User: A loop phenylalanine, directly followed by another, stands out at this site on a bacterial MBL fold metallo-hydrolase.

Target: MIIESLTVGFFETNCYILGKRETGDAAIIDPGDEEARILKRIEEQGLNPLCIINTHGHVDHIGATRSLAERLKNIKVYIHEADAQMLIGLETDALFFLKDGDSIAAGGLRFKIIHTPGHTPGGISLLINGHLFSGDSLFCGSIGRTDLPGGSTKQLLRGLKEKILTLPGKTIVHPGHGPASTIEDEKLSNPFLS

Starting minibinder: MSDKEQFEDMREQFLDLLERRIEYAEKRAKTPEQKKLLEKAKEKLKELKEVFEEYKGGDPDPSDLKELFYEVQSILLAI

Here is the predicted structure of the unmutated complex.
Amino acid sequence: MIIESLTVGFFETNCYILGKRETGDAAIIDPGDEEARILKRIEEQGLNPLCIINTHGHVDHIGATRSLAERLKNIKVYIHEADAQMLIGLETDALFFLKDGDSIAAGGLRFKIIHTPGHTPGGISLLINGHLFSGDSLFCGSIGRTDLPGGSTKQLLRGLKEKILTLPGKTIVHPGHGPASTIEDEKLSNPFLS
Amino acid sequence: MSDKEQFEDMREQFLDLLERRIEYAEKRAKTPEQKKLLEKAKEKLKELKEVFEEYKGGDPDPSDLKELFYEVQSILLAI
Repeated sequence: MIIESLTVGFFETNCYILGKRETGDAAIIDPGDEEARILKRIEEQGLNPLCIINTHGHVDHIGATRSLAERLKNIKVYIHEADAQMLIGLETDALFFLKDGDSIAAGGLRFKIIHTPGHTPGGISLLINGHLFSGDSLFCGSIGRTDLPGGSTKQLLRGLKEKILTLPGKTIVHPGHGPASTIEDEKLSNPFLS
Repeated sequence: MSDKEQFEDMREQFLDLLERRIEYAEKRAKTPEQKKLLEKAKEKLKELKEVFEEYKGGDPDPSDLKELFYEVQSILLAI
């Protein structure tokens, strides 16, 4: 499995491109900006993107979603329903709403959806083959801010402690911003969770 | 294209997203609470556009711009 990380845009958002080398099946996670750069990397890797998955509805994570969906044929766009209003104007037959516990497939790539609200009402984390794409719920040594309307510190901490920190310790955390870490590291050292 | 022009292109894209979301909320806000939040979002979007124009004129602190983007979108998600 290929995992590519592109830091994009003014907000320095991590866009992830996951792919299967054998088939070219691919998923794009949080294409926040720089759609031409994202498309170029997909082409260079010989990948065929089948879906876009948005971890939450903040503009720096969805900013290129519409333009990519218009350029890429037959692509499915996923977001949790509580944040879906941020994608108004996307064709309704291409937009699919996620809930806690859903599984989605991009060809041979299979994601488990974990609803981790608190940074936004619709924040999700994506689990695949020992890799967690946490969006802005969990960062290396920090958590997403919860101080704005629609945020909830209690909700985020509960979701992280009950659903995320219970994952195998060797699970690699790929956040929406900043460097990767592991569940084990975050359990031991994250000042918001330890 | 200059760094300033790249900056403007990236940020204008985000403003378009927020404006489309406000148009949607204008058609659907029904309760006094929703309407109050909508007016607050519009006020913050106006402030955001003013700060964004200051960036076009110089090198302002990006923290202020990021905070305003976070405020507008969070209010909209609360509607």

How do they meet?

Expert: The binder's first and third helices lie against that pair, Phe10 and Phe11, and reach across the target's Val59 to Met86 and Pro149. All structures and binding outcomes here are computed, not measured. Each candidate modifies the incumbent, the best binder so far, and is compared with it.

User: What happens with leucine in place of Pro62 and arginine in place of Lys66?

Expert: Predicted binding is stronger, and this becomes the incumbent. Proline touches the target's Phe10, whereas leucine covers Phe11 too. Arginine keeps lysine's Phe11 contact and hydrogen-bonds to the Phe10 backbone. Either substitution could be responsible.

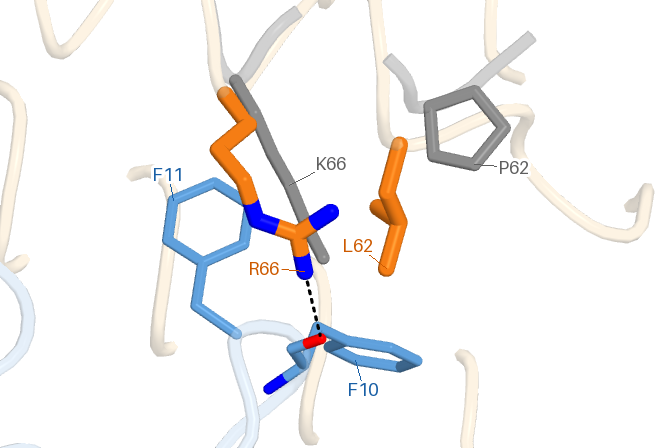
Leucine in place of Pro62 and arginine in place of Lys66 beside Phe10 and Phe11, with old side chains gray, new ones orange and target residues blue. Only one of the repeated predictions is pictured each time, with dashes for its possible hydrogen bonds; a bond that most other predictions lack is treated as absent in the text.

User: And aspartate in place of Met10, with methionine in place of both Ser74 and Leu77?

Expert: Predicted binding is far weaker. Aspartate loses the target's Phe11 and sits near Asp33, a like charge. Met74 reaches more target surface, but Met77 keeps only Met86 from leucine's pocket of Asp83, Met86, Thr120 and Pro121.

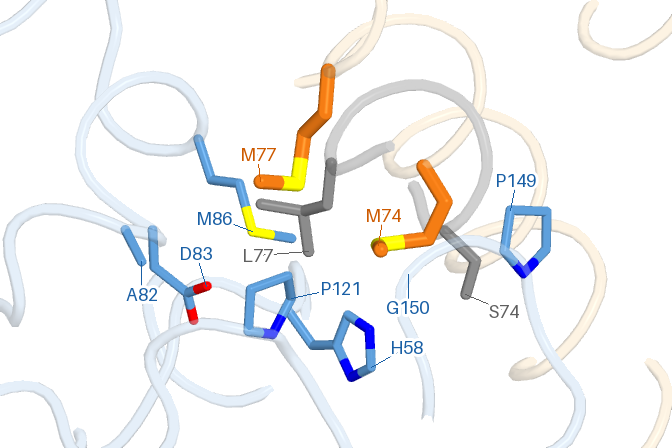
Methionine in place of Ser74 and Leu77, near the target's Met86, Pro121 and Pro149.

User: Isoleucine in place of Leu62?

Expert: Predicted binding is about the same, so leucine stays. Both isomers rest against the target's Phe10 and Phe11, suggesting that either hydrophobic shape fits.

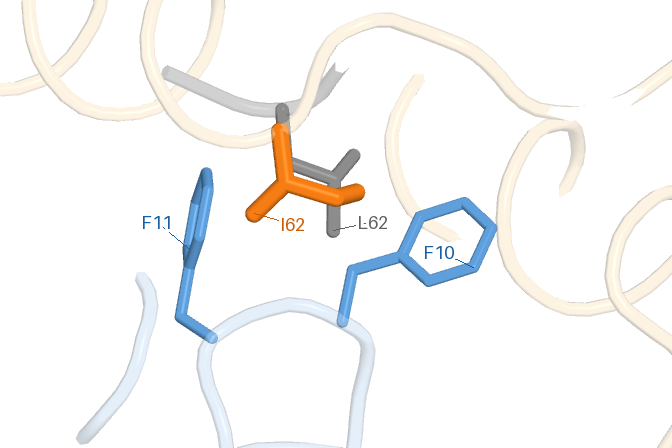
Isoleucine in place of Leu62, beside the target's Phe10 and Phe11.

User: What about arginine in place of Leu17, serine in place of Leu65 and aspartate in place of Glu71?

Expert: This gives much weaker predicted binding, with no reliable pose. In the incumbent, Leu17 meets the target's Val59 and Ile62, Leu65 grazes Phe11, and Glu71 touches Leu148. Putting a charge on Leu17's hydrophobic patch is one plausible cause.

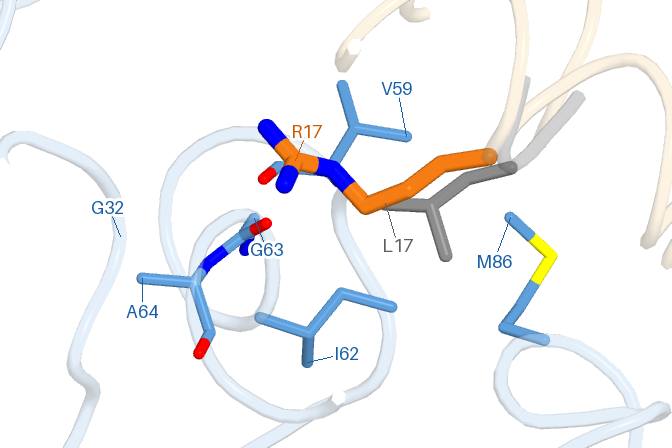
Arginine in place of Leu17, overlaid on the incumbent's pose near the target's Val59 and Ile62.

User: Asparagine in place of Tyr24 and valine in place of Phe69?

Expert: Predicted binding weakens sharply. Asparagine keeps the target's Ile88 but loses Gln85, while valine keeps Phe11 but loses Val59. The smaller side chains probably cover too little surface.

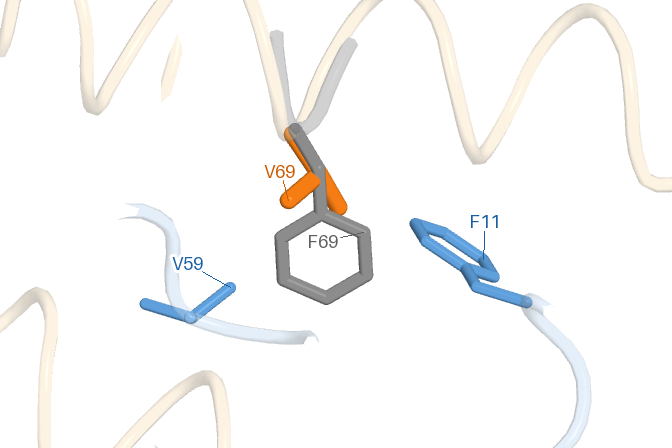
Valine in place of Phe69, with the target's Phe11 and Val59.

User: Leucine in place of Phe69, phenylalanine in place of Tyr70 and arginine in place of Ala78?

Expert: The candidate is predicted to bind far more weakly. Leucine loses the target's Val59. Phe70 retains tyrosine's contacts with His58, Arg145 and Leu148, and Arg78 still meets Pro149, so the contacts explain little of the drop.

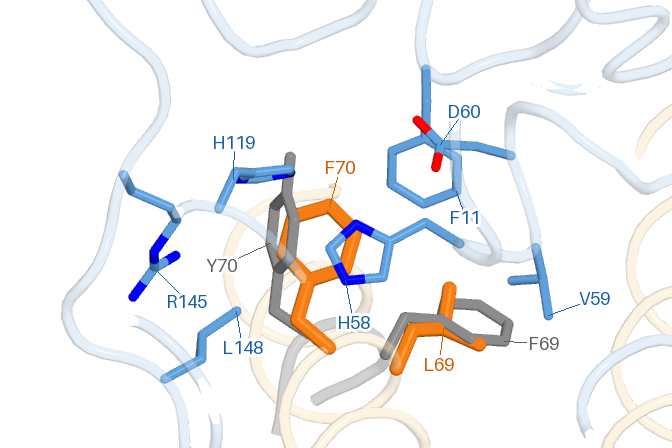
Leucine in place of Phe69 and phenylalanine in place of Tyr70, near the target's Phe11, Val59 and Arg145.

User: Isoleucine in place of Leu76?

Expert: Predicted binding is much weaker. Leucine has no stable target contact, and isoleucine adds a backbone hydrogen bond to Gln85. Elsewhere, the binder's Phe7 loses Phe10 and its Met10 loses Phe11, which may reflect a shifted pose.

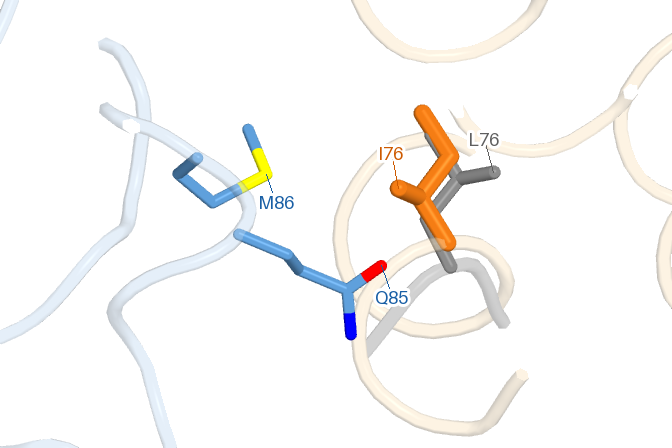
Isoleucine in place of Leu76, beside the target's Gln85 and Met86.

User: Glutamine in place of Ala78?

Expert: Far weaker binding is predicted. Both residues touch the target's Pro149, and the contacts offer no explanation. Since the arginine candidate also fares poorly, this position may favor a small side chain.

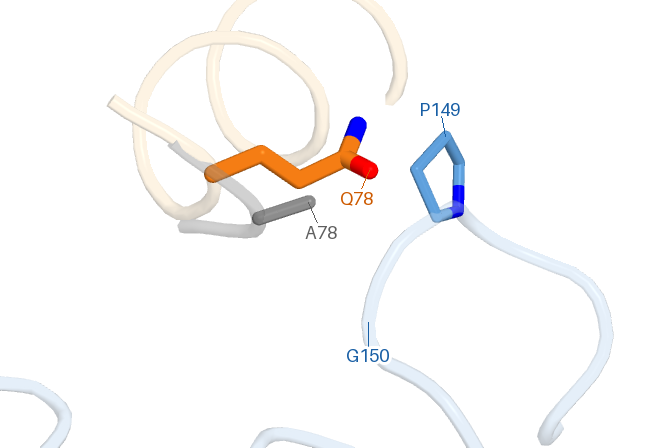
Glutamine in place of Ala78, near the target's Pro149 and Gly150.

User: Threonine in place of Asp3, leucine in place of Arg66 and tyrosine in place of Phe69?

Expert: Predicted binding becomes much weaker. Threonine sits more fully against the target's Phe10, but leucine cannot supply arginine's hydrogen bond to that backbone, and tyrosine loses Phe11. Those losses may outweigh the gain.

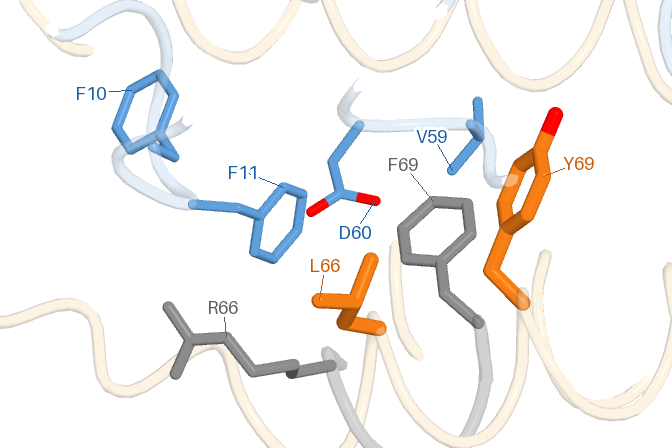
Leucine in place of Arg66 and tyrosine in place of Phe69, near the target's Phe10, Phe11 and Val59.

User: Arginine in place of Asp3, aspartate in place of Tyr70 and isoleucine in place of Leu76?

Expert: Predicted binding is stronger, and all three substitutions carry forward. Where Asp3 only grazes the target's Phe10, arginine lies against it, hydrogen-bonds to its backbone and pairs with Glu12. Asp70 gives up His58 but forms a salt bridge with Arg145. Ile76 touches Gln85 and Met86. Given its poor showing alone, the new charge pairs are likelier contributors.

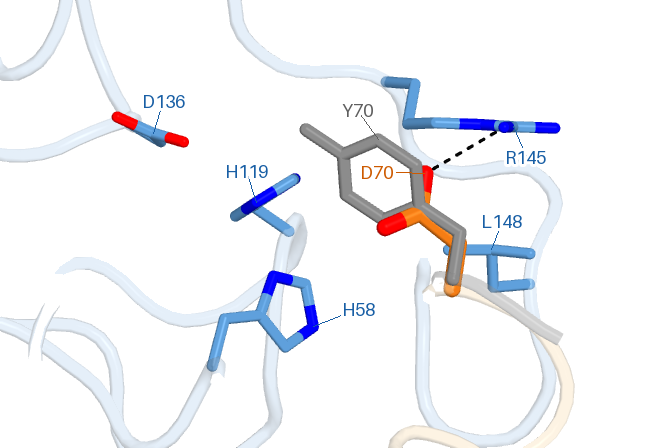
Aspartate in place of Tyr70, near the target's His58, Arg145 and Leu148.

User: Isoleucine in place of Leu17 and phenylalanine in place of Leu77?

Expert: The prediction is for far weaker binding. Ile17 trades the target's Ile62 for Val59. Phe77 retains Met86 but loses Asp83 and Thr120, suggesting that the ring fits this pocket poorly.

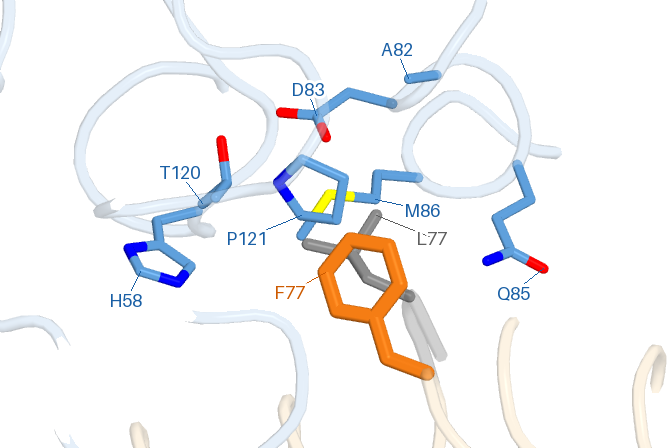
Phenylalanine in place of Leu77, among the target's Asp83, Met86 and Thr120.

User: Leucine in place of Glu67 and glutamate in place of Gln73?

Expert: Predicted binding is weaker. Glu73 preserves glutamine's contact with the target's His58 and its hydrogen bond to the Val59 backbone. Leucine forfeits the salt bridge to Arg145, the more likely cost.

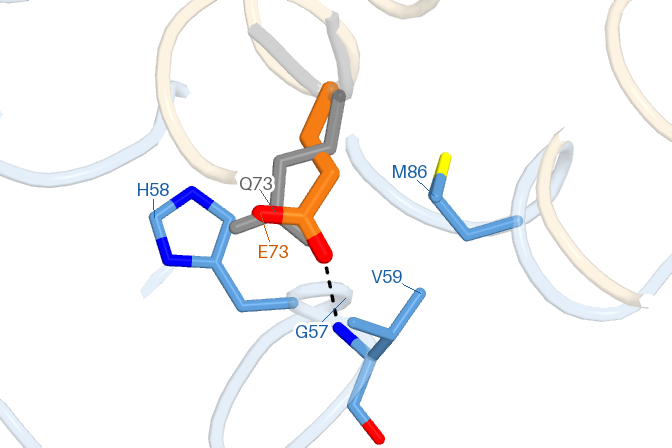
Glutamate in place of Gln73, beside the target's His58 and Val59.

User: Methionine in place of Gln13 and arginine in place of Leu18?

Expert: Predicted binding is far weaker, and the pose is uncertain. In the incumbent, Gln13 hydrogen-bonds to the target's Asp33 and Leu18 rests on Val59. Methionine cannot replicate that bond, and arginine probably suits the nonpolar valine poorly.

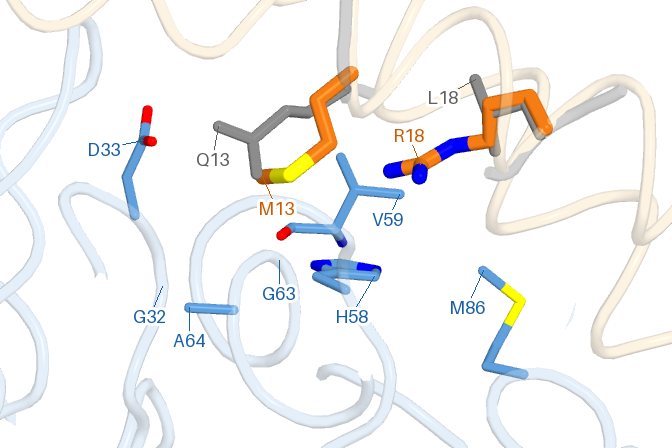
Methionine in place of Gln13 and arginine in place of Leu18, overlaid on the incumbent's pose near the target's Asp33 and Val59.

User: Arginine in place of Gln6, threonine in place of Gln13 and leucine in place of Phe69?

Expert: Weaker binding is predicted. Arg6 loses glutamine's hydrogen bond to the target's Glu34, Thr13 loses the one to Asp33, and the binder's Arg3 parts from Glu12. Leu69 keeps both Phe11 and Val59 here, so the polar losses seem more important.

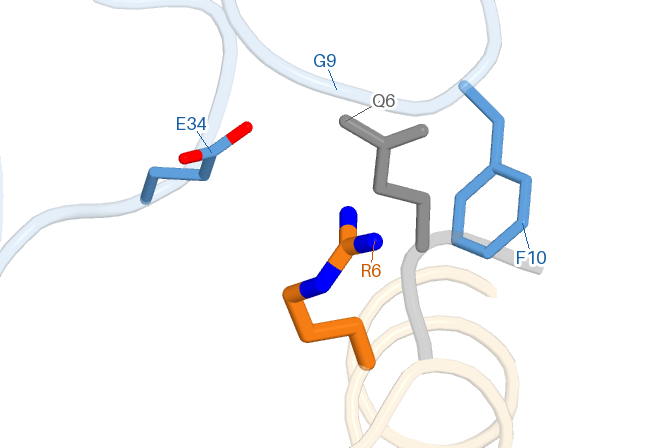
Arginine in place of Gln6, near the target's Gly9, Phe10 and Glu34.

User: Alanine in place of Arg3, glutamate in place of Gln6 and serine in place of Leu77?

Expert: Predicted binding is much weaker. Alanine gives up arginine's bonds to the target's Phe10 and Glu12, and glutamate loses Glu34. Serine only brushes Met86, probably leaving leucine's pocket underfilled.

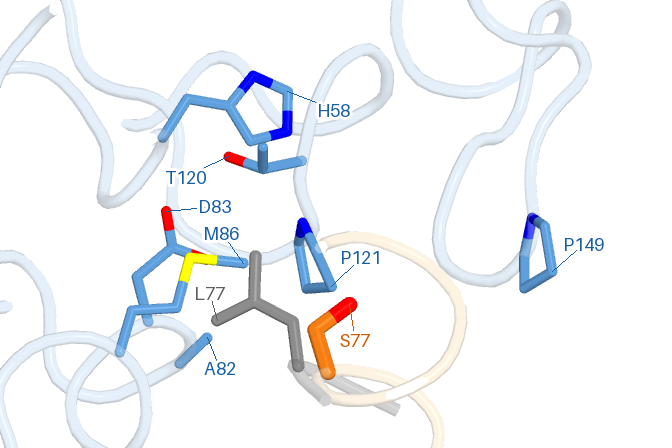
Serine in place of Leu77, among the target's Asp83, Met86 and Thr120.

User: Alanine in place of Arg21?

Expert: Predicted binding is stronger, making this the incumbent. Arginine hydrogen-bonds to the target's backbone at Gln85 and Ile88, but lies near the target's positively charged Arg66. Alanine hardly contacts the target. Relief from repulsion may outweigh the lost bonds, which also include those of the binder's Arg3 to Phe10 and Glu12.

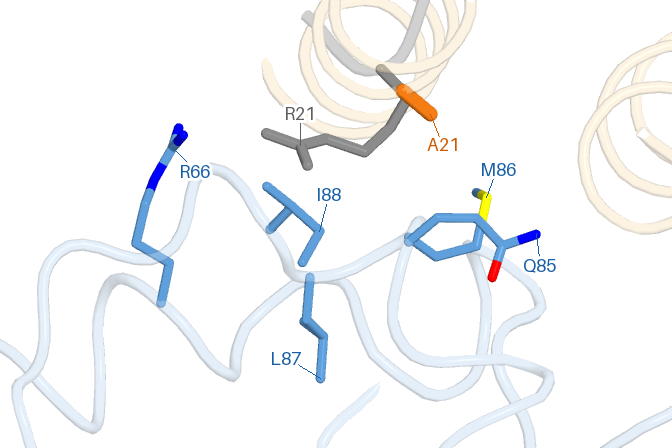
Alanine in place of Arg21, near the target's Arg66, Gln85 and Met86.

User: Which design is best overall?

Expert: That last candidate, with a confidently modelled interface and far stronger predicted binding than the start. It carries Arg3, Ala21, Leu62, Arg66, Asp70 and Ile76.

Final minibinder: MSRKEQFEDMREQFLDLLERAIEYAEKRAKTPEQKKLLEKAKEKLKELKEVFEEYKGGDPDLSDLRELFDEVQSIILAI

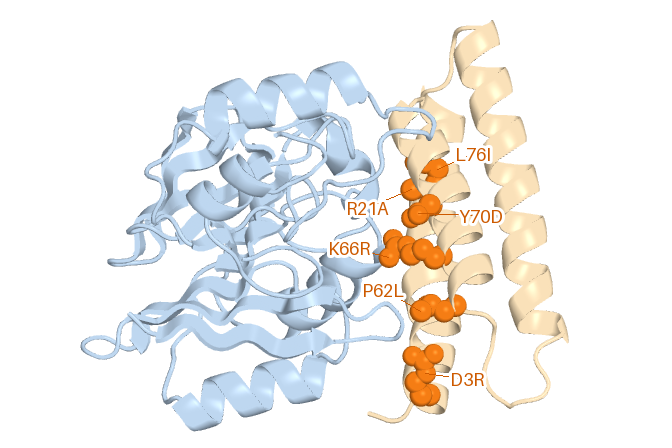
The final complex, with the target pale blue, the binder pale orange and side chains that differ from the start as orange spheres.

User: What does this target want from a binder?

Expert: The predictions favor hydrophobic cover for the target's Phe10, Phe11 and Val59, supplied by the binder's Met10, Phe14, Leu17, Leu18, Phe69 and leucine or isoleucine at 62. Binder Leu77 appears well matched to the pocket around Met86 and Thr120.

Around that core, they favor acidic binder residues at 67 and 70 facing the target's Arg145, glutamine at 6 for Glu34, and arginine at 66, which ends up paired with Asp60. Many of these preferences are inferred from combined substitutions. Single substitutions support alanine over arginine at 21 and over glutamine at 78.

The predictions argue against charges on the Val59 patch, like charges facing each other, and replacing Leu77 with methionine, phenylalanine or serine.